Scientist: What is the target, and where does the binder sit?

Colleague: It is GroES, the bacterial co-chaperonin that caps the GroEL folding chamber. A nanobody sits against a lysine-rich surface of strands and loops.

Scientist: Here is the target sequence: MKIRPIGKRVLIKLIKEEEKTASGIILPGAGDKDKPNMGEVIAVGTGEDMPNIKPGEKIIYSKYAGTEIKDGEEKYLVLNIEDVLAIID

And the starting nanobody, numbered sequentially rather than by an antibody scheme: QVQLVESGGGLVQPGGSLRLSCAASGFIFDFYDMNWYRQVPGQGLEWVTSIDDDGDTNYADSVKGRFTVSRDNPKSTVSLQMNSLKPEDTGVYYCMARHAVPGDLYHWGQGTQVTVSS

This is the structural model for those sequences.
């Protein structure tokens, strides 16, 4: 299934954090509470005044923002454009 | 409402086996890393094992080779197969779900008692 965001929205896939402790997982509240929320753009909506964001680009988005979408085994997040904070070059 | 419900605990003799299960509801399970912790008497809370949202597993050194974690995303369950149990494995086992991003969204179950005694 192909998902096309409508309006001033972007569809992303989440980028997982790569760093782990020697034991694999840090206990909650013990460590990394300030990690940036990042994703790879899969599709871009057609809303007026959209910033120049293209599929394949990596972005940072607002914490807790977006709507989670599951499509079979695929996981996506649909964000309103105002929740996109930065593009990572 | 978010729920994590552990089951399968009990009393077992040393060398025995138990299979724990954790049923999740109220959130999209596939977005969460799943974890098992245990509260061992006199030792505080101890991480046991994790299985991330992509199915990759990690184990504490004390349980490697004896415990196997698995997940069933369609059923929203995580399971822990515990073999070759020792008295040191006695404790309350907790299921914990942690969102893959952001990692500070998490939920705890109420725990299930495992007792390994002759």
């Amino acid at each position: 299934m192909k998902i096309r965001p409508i309006g001033k929205r972007v569809l992303i896939k989440l980028i997982k954090e790569e760093e782990k402790t020697a034991s694999g997982i840090i206990l909650p509240g013990a460590g990394d509470k300030d990690k940036p929320n990042m994703g790879e753009v899969i599709a871009v909506g057609t809303g007026e005044d959209m910033p120049n964001i293209k599929p394949g680009e990596k972005i940072i988005y607002s914490k807790y923002a977006g709507t989670e979408i599951k499509d079979g085994e695929e996981k996506y997040l649909v964000l309103n454009i105002e929740d996109v904070l930065a593009i990572i070059d | 409402q978010v729920q994590l419900v552990e089951s399968g605990g009990g009393l077992v003799q040393p060398g025995g086996s138990l299979r724990l299960s954790c049923a999740a509801s109220g959130f999209i399970f596939d977005f969460y890393d799943m974890n098992w912790y245990r509260q061992v008497p006199g030792q505080g809370l101890e991480w046991v094992t994790s299985i991330d949202d992509d199915g990759d597993t990690n184990y504490a050194d004390s349980v490697k080779g004896r415990f196997t974690v698995s997940r069933d995303n369609p059923k929203s369950t995580v399971s822990l197969q515990m073999n070759s149990l020792k008295p040191e494995d006695t404790g309350v086992y907790y299921c914990m779900a942690r969102h893959a991003v952001p990692g500070d969204l998490y939920h705890w179950g109420q725990g299930t008692q495992v007792t390994v005694s002759s």

What holds them together?

Colleague: Binder Asp30 forms a salt bridge with target Lys70, and binder Asp52, Asp53 and Asp54 pair with target Lys16 and Lys75. The CDR3 loop reaches target Lys63, Tyr64 and Glu68. All structures and outcomes here are predicted, not measured. Each step edits the template, the best binder so far.

Scientist: Briefly, what do Asn35Gln in CDR1 and Asp104Ile and Leu105Ile in CDR3 do to binding?

Colleague: They impair it, by prediction, and no reliable pose emerges. Asn35 has no steady contact, but Leu105 touches target Tyr64, and Asp104 bonds to target Lys63 and Tyr64. Isoleucine cannot form those bonds, which may explain the loss.

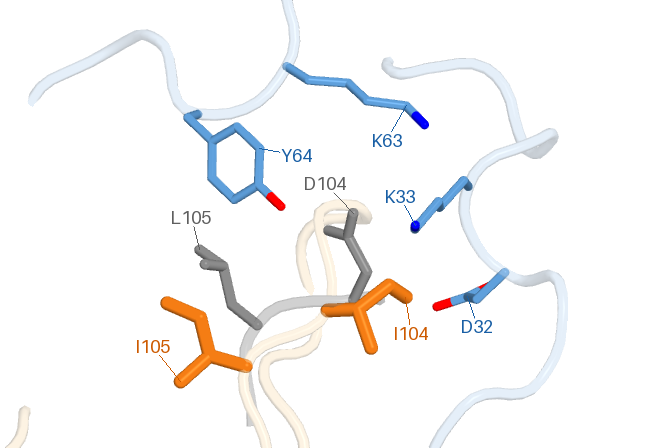
Asp104Ile and Leu105Ile near target Lys63 and Tyr64, with old side chains gray, new ones orange and target residues blue. Here and below, any dashes link polar atoms that lie close in one sampled model; the description keeps to bonds found in a majority of the models.

Scientist: Would you expect Asp52Asn and Asp53Val in CDR2 to loosen the hold?

Colleague: Yes, the predicted hold is far looser, with no dependable pose. These aspartates pair with target Lys16 and Lys75 respectively, and neutral replacements cannot form salt bridges.

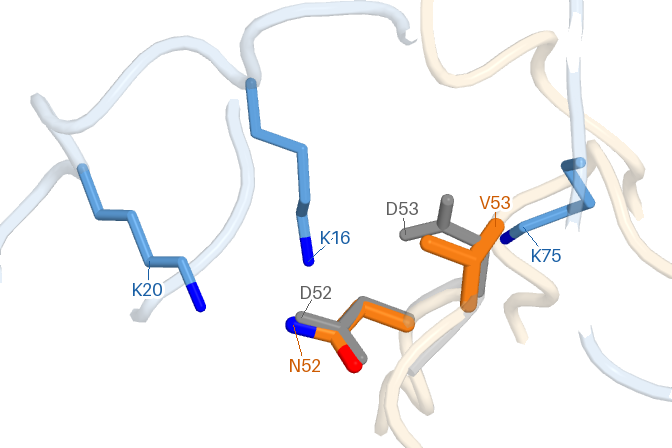
Asp52Asn and Asp53Val, overlaid on the earlier pose, near target Lys16 and Lys75.

Scientist: What happens to affinity with Ala100Ile, Pro102Glu and Gly103Pro in CDR3?

Colleague: Predicted affinity rises sharply, making this the template. The pose shifts, and Ile100 meets target Leu14 and Lys16, where alanine had no steady contact. Glu102 keeps proline's contacts with target Lys63 and Tyr64, adding hydrogen bonds to Asn37 and the Tyr64 backbone. Pro103 makes no lasting contact but may stiffen the loop.

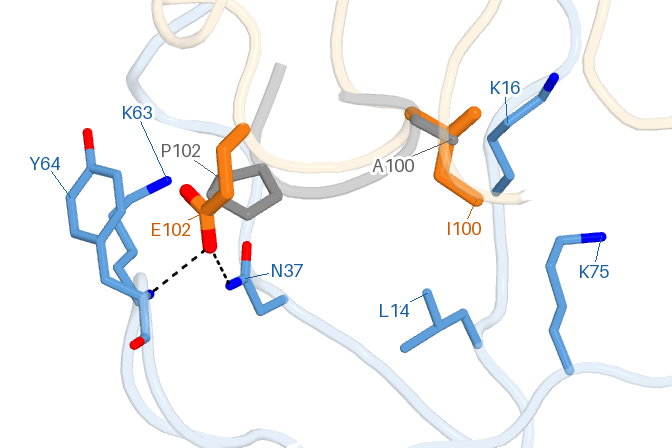
Pro102Glu and Ala100Ile near target Leu14, Lys16, Asn37 and Tyr64.

Scientist: What happens to binding when CDR2 carries Asp53Ser and Asp56Val?

Colleague: It is predicted to deteriorate. Asp53 now bridges target Lys16 and Lys75, whereas serine only grazes Lys75. That loss probably outweighs removing Asp56's negative charge from beside target Glu18.

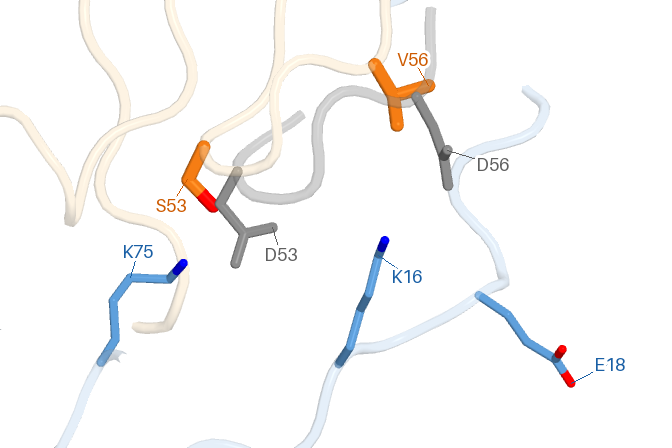
Asp53Ser and Asp56Val near target Lys16, Glu18 and Lys75.

Scientist: Briefly, Glu102Thr with Pro103Lys?

Colleague: They improve predicted binding and enter the template. Thr102 keeps the hydrogen bond to target Asn37 and contact with Tyr64, but loses Lys63 and the backbone bond. Lys103 reaches the oppositely charged target Asp32, and binder Asp104 gains a salt bridge to target Lys63, which may more than compensate.

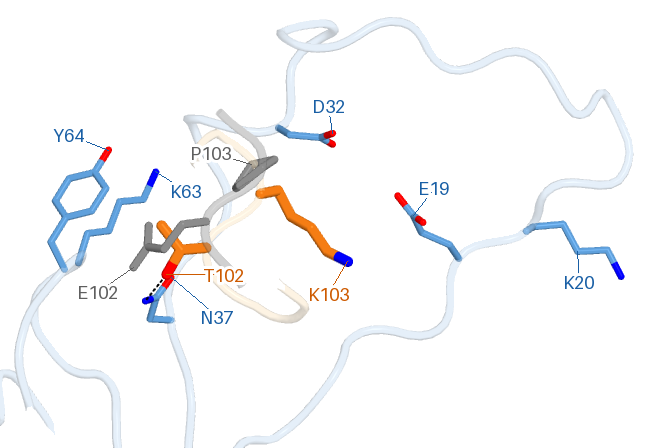
Glu102Thr and Pro103Lys near target Asp32, Asn37 and Tyr64.

Scientist: Would Asp53Val, His99Phe and Thr102Phe loosen the hold?

Colleague: Yes, greatly in the prediction, leaving the pose uncertain. All three swap polar groups for hydrophobic ones. Asp53's salt bridges cannot survive that, nor can the side-chain hydrogen bonding open to His99 at target Glu68 and Thr102 at target Asn37.

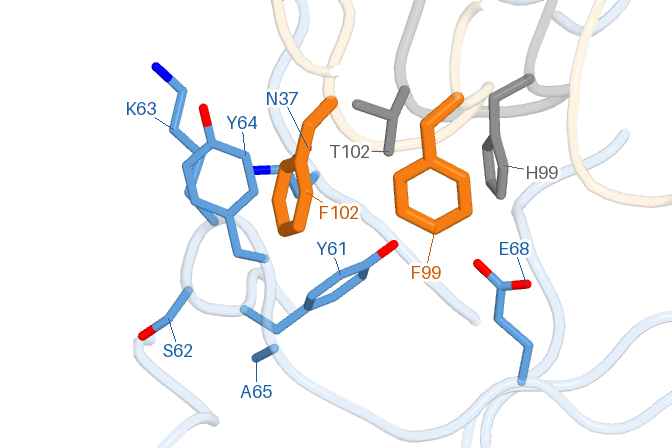
Thr102Phe and His99Phe near target Asn37, Tyr64 and Glu68.

Scientist: How does affinity respond to Ile100Ala, Lys103Pro and Tyr106Val in CDR3?

Colleague: Computed affinity falls steeply, and no convincing pose remains. In the template, Ile100 touches target Leu14, Lys16 and Lys75, Lys103 touches target Asp32, and Tyr106 touches target Pro28. Smaller side chains probably give up too much packing together.

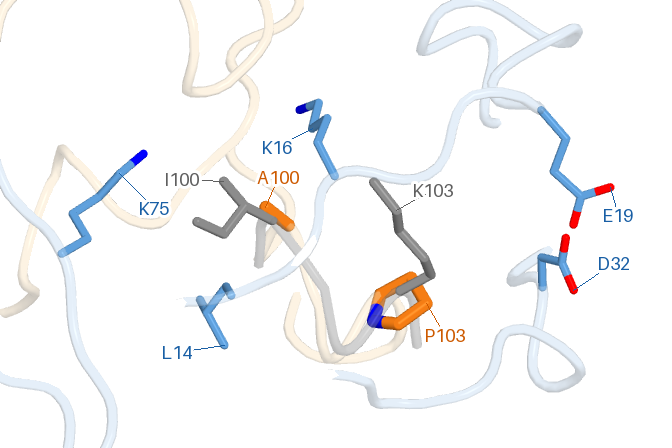
Lys103Pro and Ile100Ala near target Leu14, Lys16, Asp32 and Lys75.

Scientist: And binding when the nanobody carries Val101Phe, Thr102Glu and Lys103Pro?

Colleague: Predicted binding improves, so this becomes the template. Valine touched target Leu14 and Asn37. Phenylalanine nestles among target Ile12, Lys13, Leu14, Lys75, Tyr76 and Leu77, with a backbone hydrogen bond to Tyr61. Glu102 regains its earlier contacts, and Pro103 meets target Lys35. Those two edits restore the third step's design, so the advance over that design belongs to Phe101, probably because its ring fills a largely hydrophobic pocket.

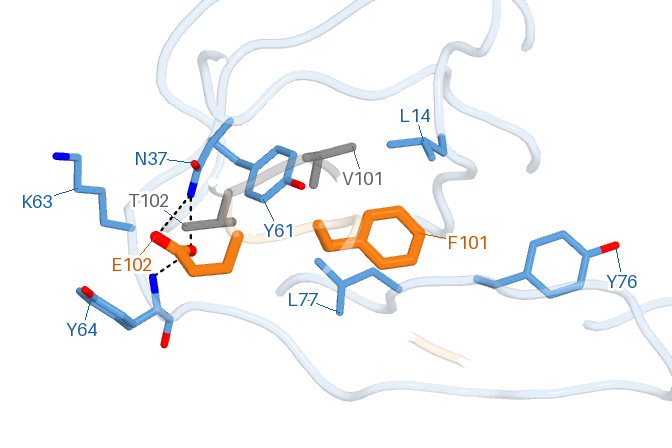
Val101Phe and Thr102Glu near target Leu14, Asn37, Tyr61, Tyr64 and Leu77.

Scientist: Briefly, Asp52Asn, Ile100Val, Phe101Leu and Asp104Glu?

Colleague: They badly impair predicted binding, with no trustworthy pose. Each looks conservative, but Asn52 lacks the charge for target Lys16, Val100 and Leu101 offer less bulk around target Leu14, and Glu104 lengthens the side chain that pairs with target Lys63. Their effects cannot be separated.

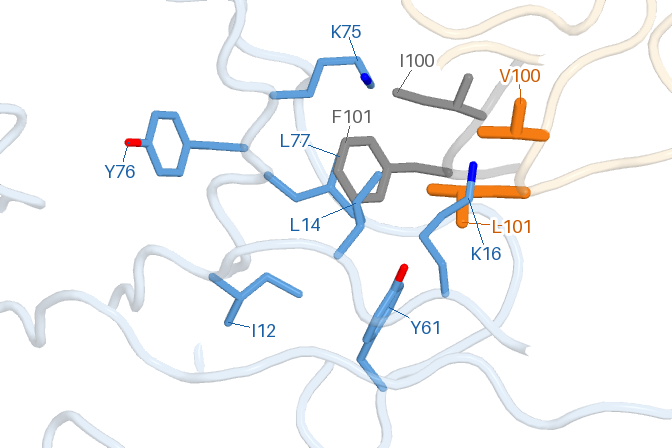
Phe101Leu and Ile100Val near target Ile12, Leu14, Lys75 and Leu77.

Scientist: Would you expect a looser hold from Asp30Gly in CDR1 with His99Phe, Glu102Phe and Pro103Ser?

Colleague: Yes, much looser in the model. Gly30 loses the salt bridge to target Lys70. Phe99 touches target Glu68 without hydrogen bonding, and Phe102 trades its hydrogen bonds for packing along target Tyr61, Lys63, Tyr64 and Ala65. Ser103 adds a backbone bond to target Asn37, but the gains apparently cannot replace the lost polar contacts.

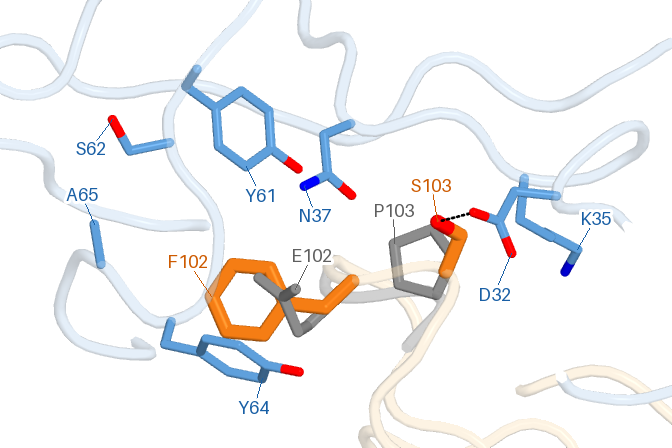
Glu102Phe and Pro103Ser near target Lys35, Asn37, Tyr61 and Tyr64.

Scientist: What happens to affinity with Asp30Gly, Phe101Trp and Asp104Thr?

Colleague: Predicted affinity drops sharply, and the pose is unresolved. The charges that pair with target Lys70 and Lys63 both disappear. Tryptophan may also be too large for the pocket, though this step cannot establish that.

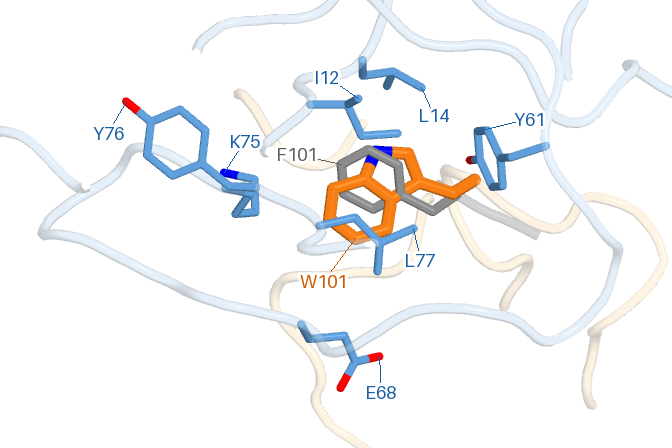
Phe101Trp, overlaid on the earlier pose, near target Ile12, Leu14, Tyr61 and Leu77.

Scientist: How does binding fare with Arg98Lys, Phe101Val and Tyr106Ile in CDR3?

Colleague: It deteriorates greatly in the prediction. The pose shifts, and Lys98 bridges to target Asp32, where arginine only brushed Ile26 and Pro28. But Val101 keeps just target Leu14 from the pocket, and Ile106 loses target Pro28. Emptying the pocket is the likeliest cause.

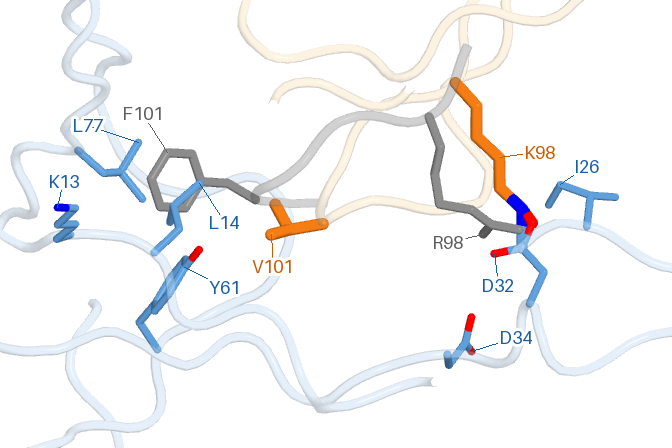
Phe101Val and Arg98Lys near target Leu14, Asp32, Tyr61 and Leu77.

Scientist: Briefly, Ser50Val in CDR2 with Leu105Trp?

Colleague: They impair predicted binding. Neither residue at 50 has a steady contact. Trp105 rests on target Tyr64, which leucine now only skims, while binder Met96 and Tyr106 lose target Pro28. The contacts offer no clear explanation.

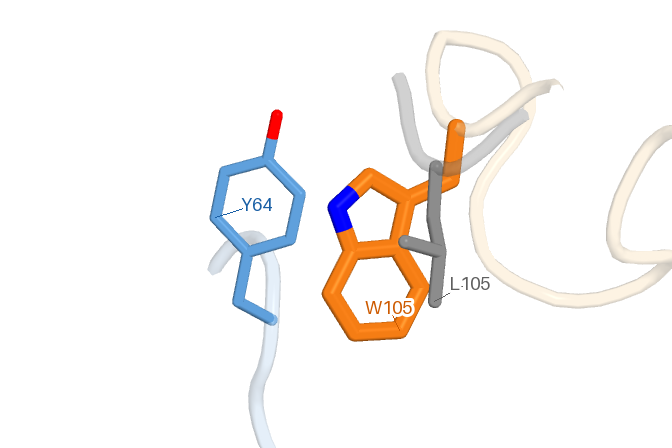
Leu105Trp beside target Tyr64.

Scientist: Would Ser50Asp, Asp56Trp, His99Asn and Tyr106Ser loosen the hold?

Colleague: No, the predicted hold tightens, and this becomes the template. Asn99 keeps the hydrogen bond to target Glu68 with less packing, Ser106 gives up target Pro28, and positions 50 and 56 make no steady contact before or after. The pose shifts and binder Asp104 settles against target Tyr64, but the contacts do not really account for the gain.

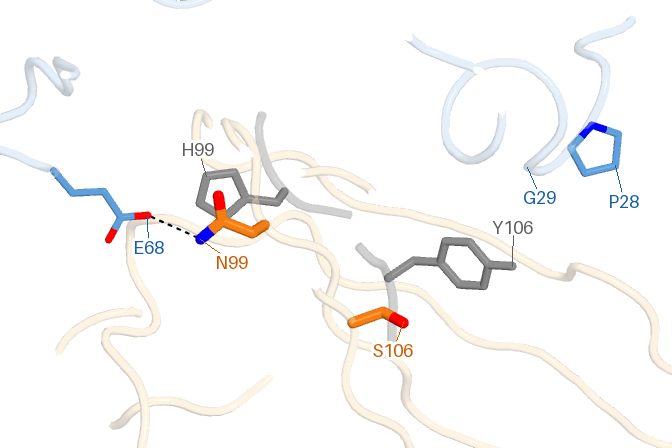
His99Asn and Tyr106Ser near target Pro28 and Glu68.

Scientist: What happens to affinity when Phe101Leu and Asp104Gly are introduced?

Colleague: Computed affinity falls a long way, with no credible pose. Leucine probably fills the pocket less well than the ring, and glycine has no side chain to pair with target Lys63 or lean on Tyr64. Either could be responsible.

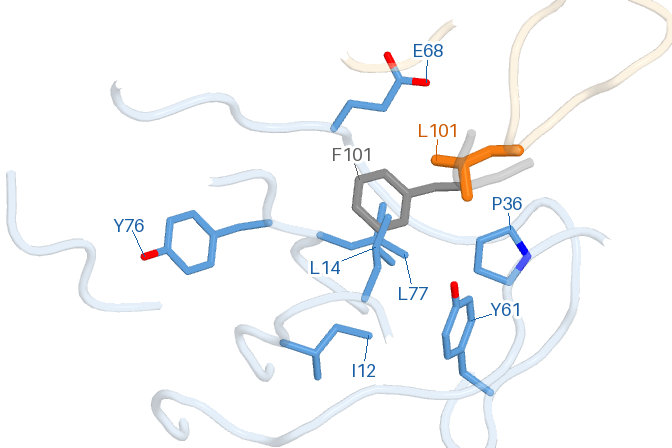
Phe101Leu near target Leu14, Tyr61, Tyr76 and Leu77.

Scientist: What happens to binding with Phe31Leu in CDR1 and Asp104Glu?

Colleague: It is expected to deteriorate. Phe31 spans target Glu68, Ile69, Lys70 and Lys75, while leucine reaches only Glu68 and Lys75. Glu104 keeps aspartate's contacts, including the salt bridge to target Lys63, so the missing ring seems the likelier cause.

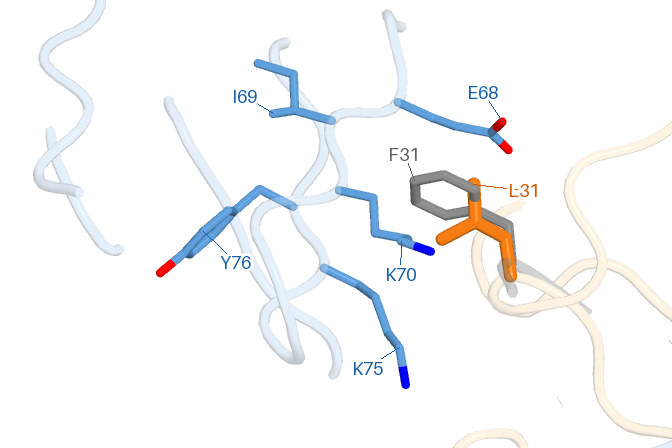
Phe31Leu near target Glu68, Ile69, Lys70 and Lys75.

Scientist: Which design is best overall?

Colleague: The one from step fourteen, with a confidently modelled interface and far better predicted binding than the start. It carries Ser50Asp, Asp56Trp, His99Asn, Ala100Ile, Val101Phe, Pro102Glu, Gly103Pro and Tyr106Ser.

Its sequence is: QVQLVESGGGLVQPGGSLRLSCAASGFIFDFYDMNWYRQVPGQGLEWVTDIDDDGWTNYADSVKGRFTVSRDNPKSTVSLQMNSLKPEDTGVYYCMARNIFEPDLSHWGQGTQVTVSS

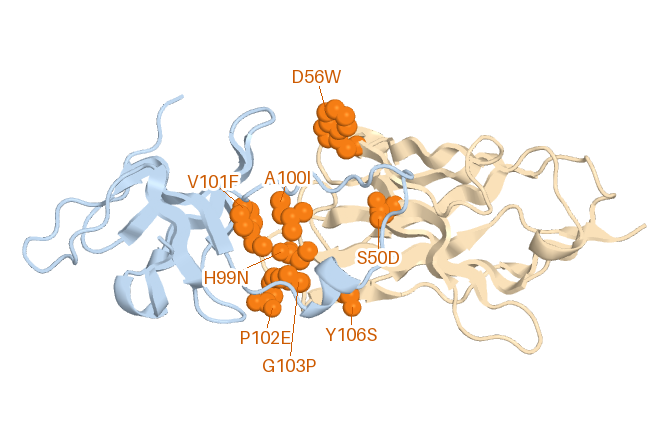
The final complex, with the target pale blue, the binder pale orange and side chains that differ from the start as orange spheres.

Scientist: So what does this target want from a binder?

Colleague: The predictions favor a hydrophobic anchor surrounded by acidic and polar side chains. The best-supported choice is binder Phe101, in the pocket around target Leu14, Tyr76 and Leu77. Binder Ile100 packs beside it, and binder Phe31 covers target Glu68 to Lys70.

Around these, they favor aspartates at binder position 30 for target Lys70, at 52 to 54 for target Lys16 and Lys75, and at 104 for target Lys63. They also favor hydrogen-bonding side chains at binder 99, asparagine or histidine for target Glu68, and at 102, glutamate or threonine for target Asn37.

They disfavor neutralizing those aspartates, putting phenylalanine at 99 or 102, shrinking 31 or 100, and replacing Phe101. Because the edits came in groups, these warnings are firmer for the combinations than for any single position.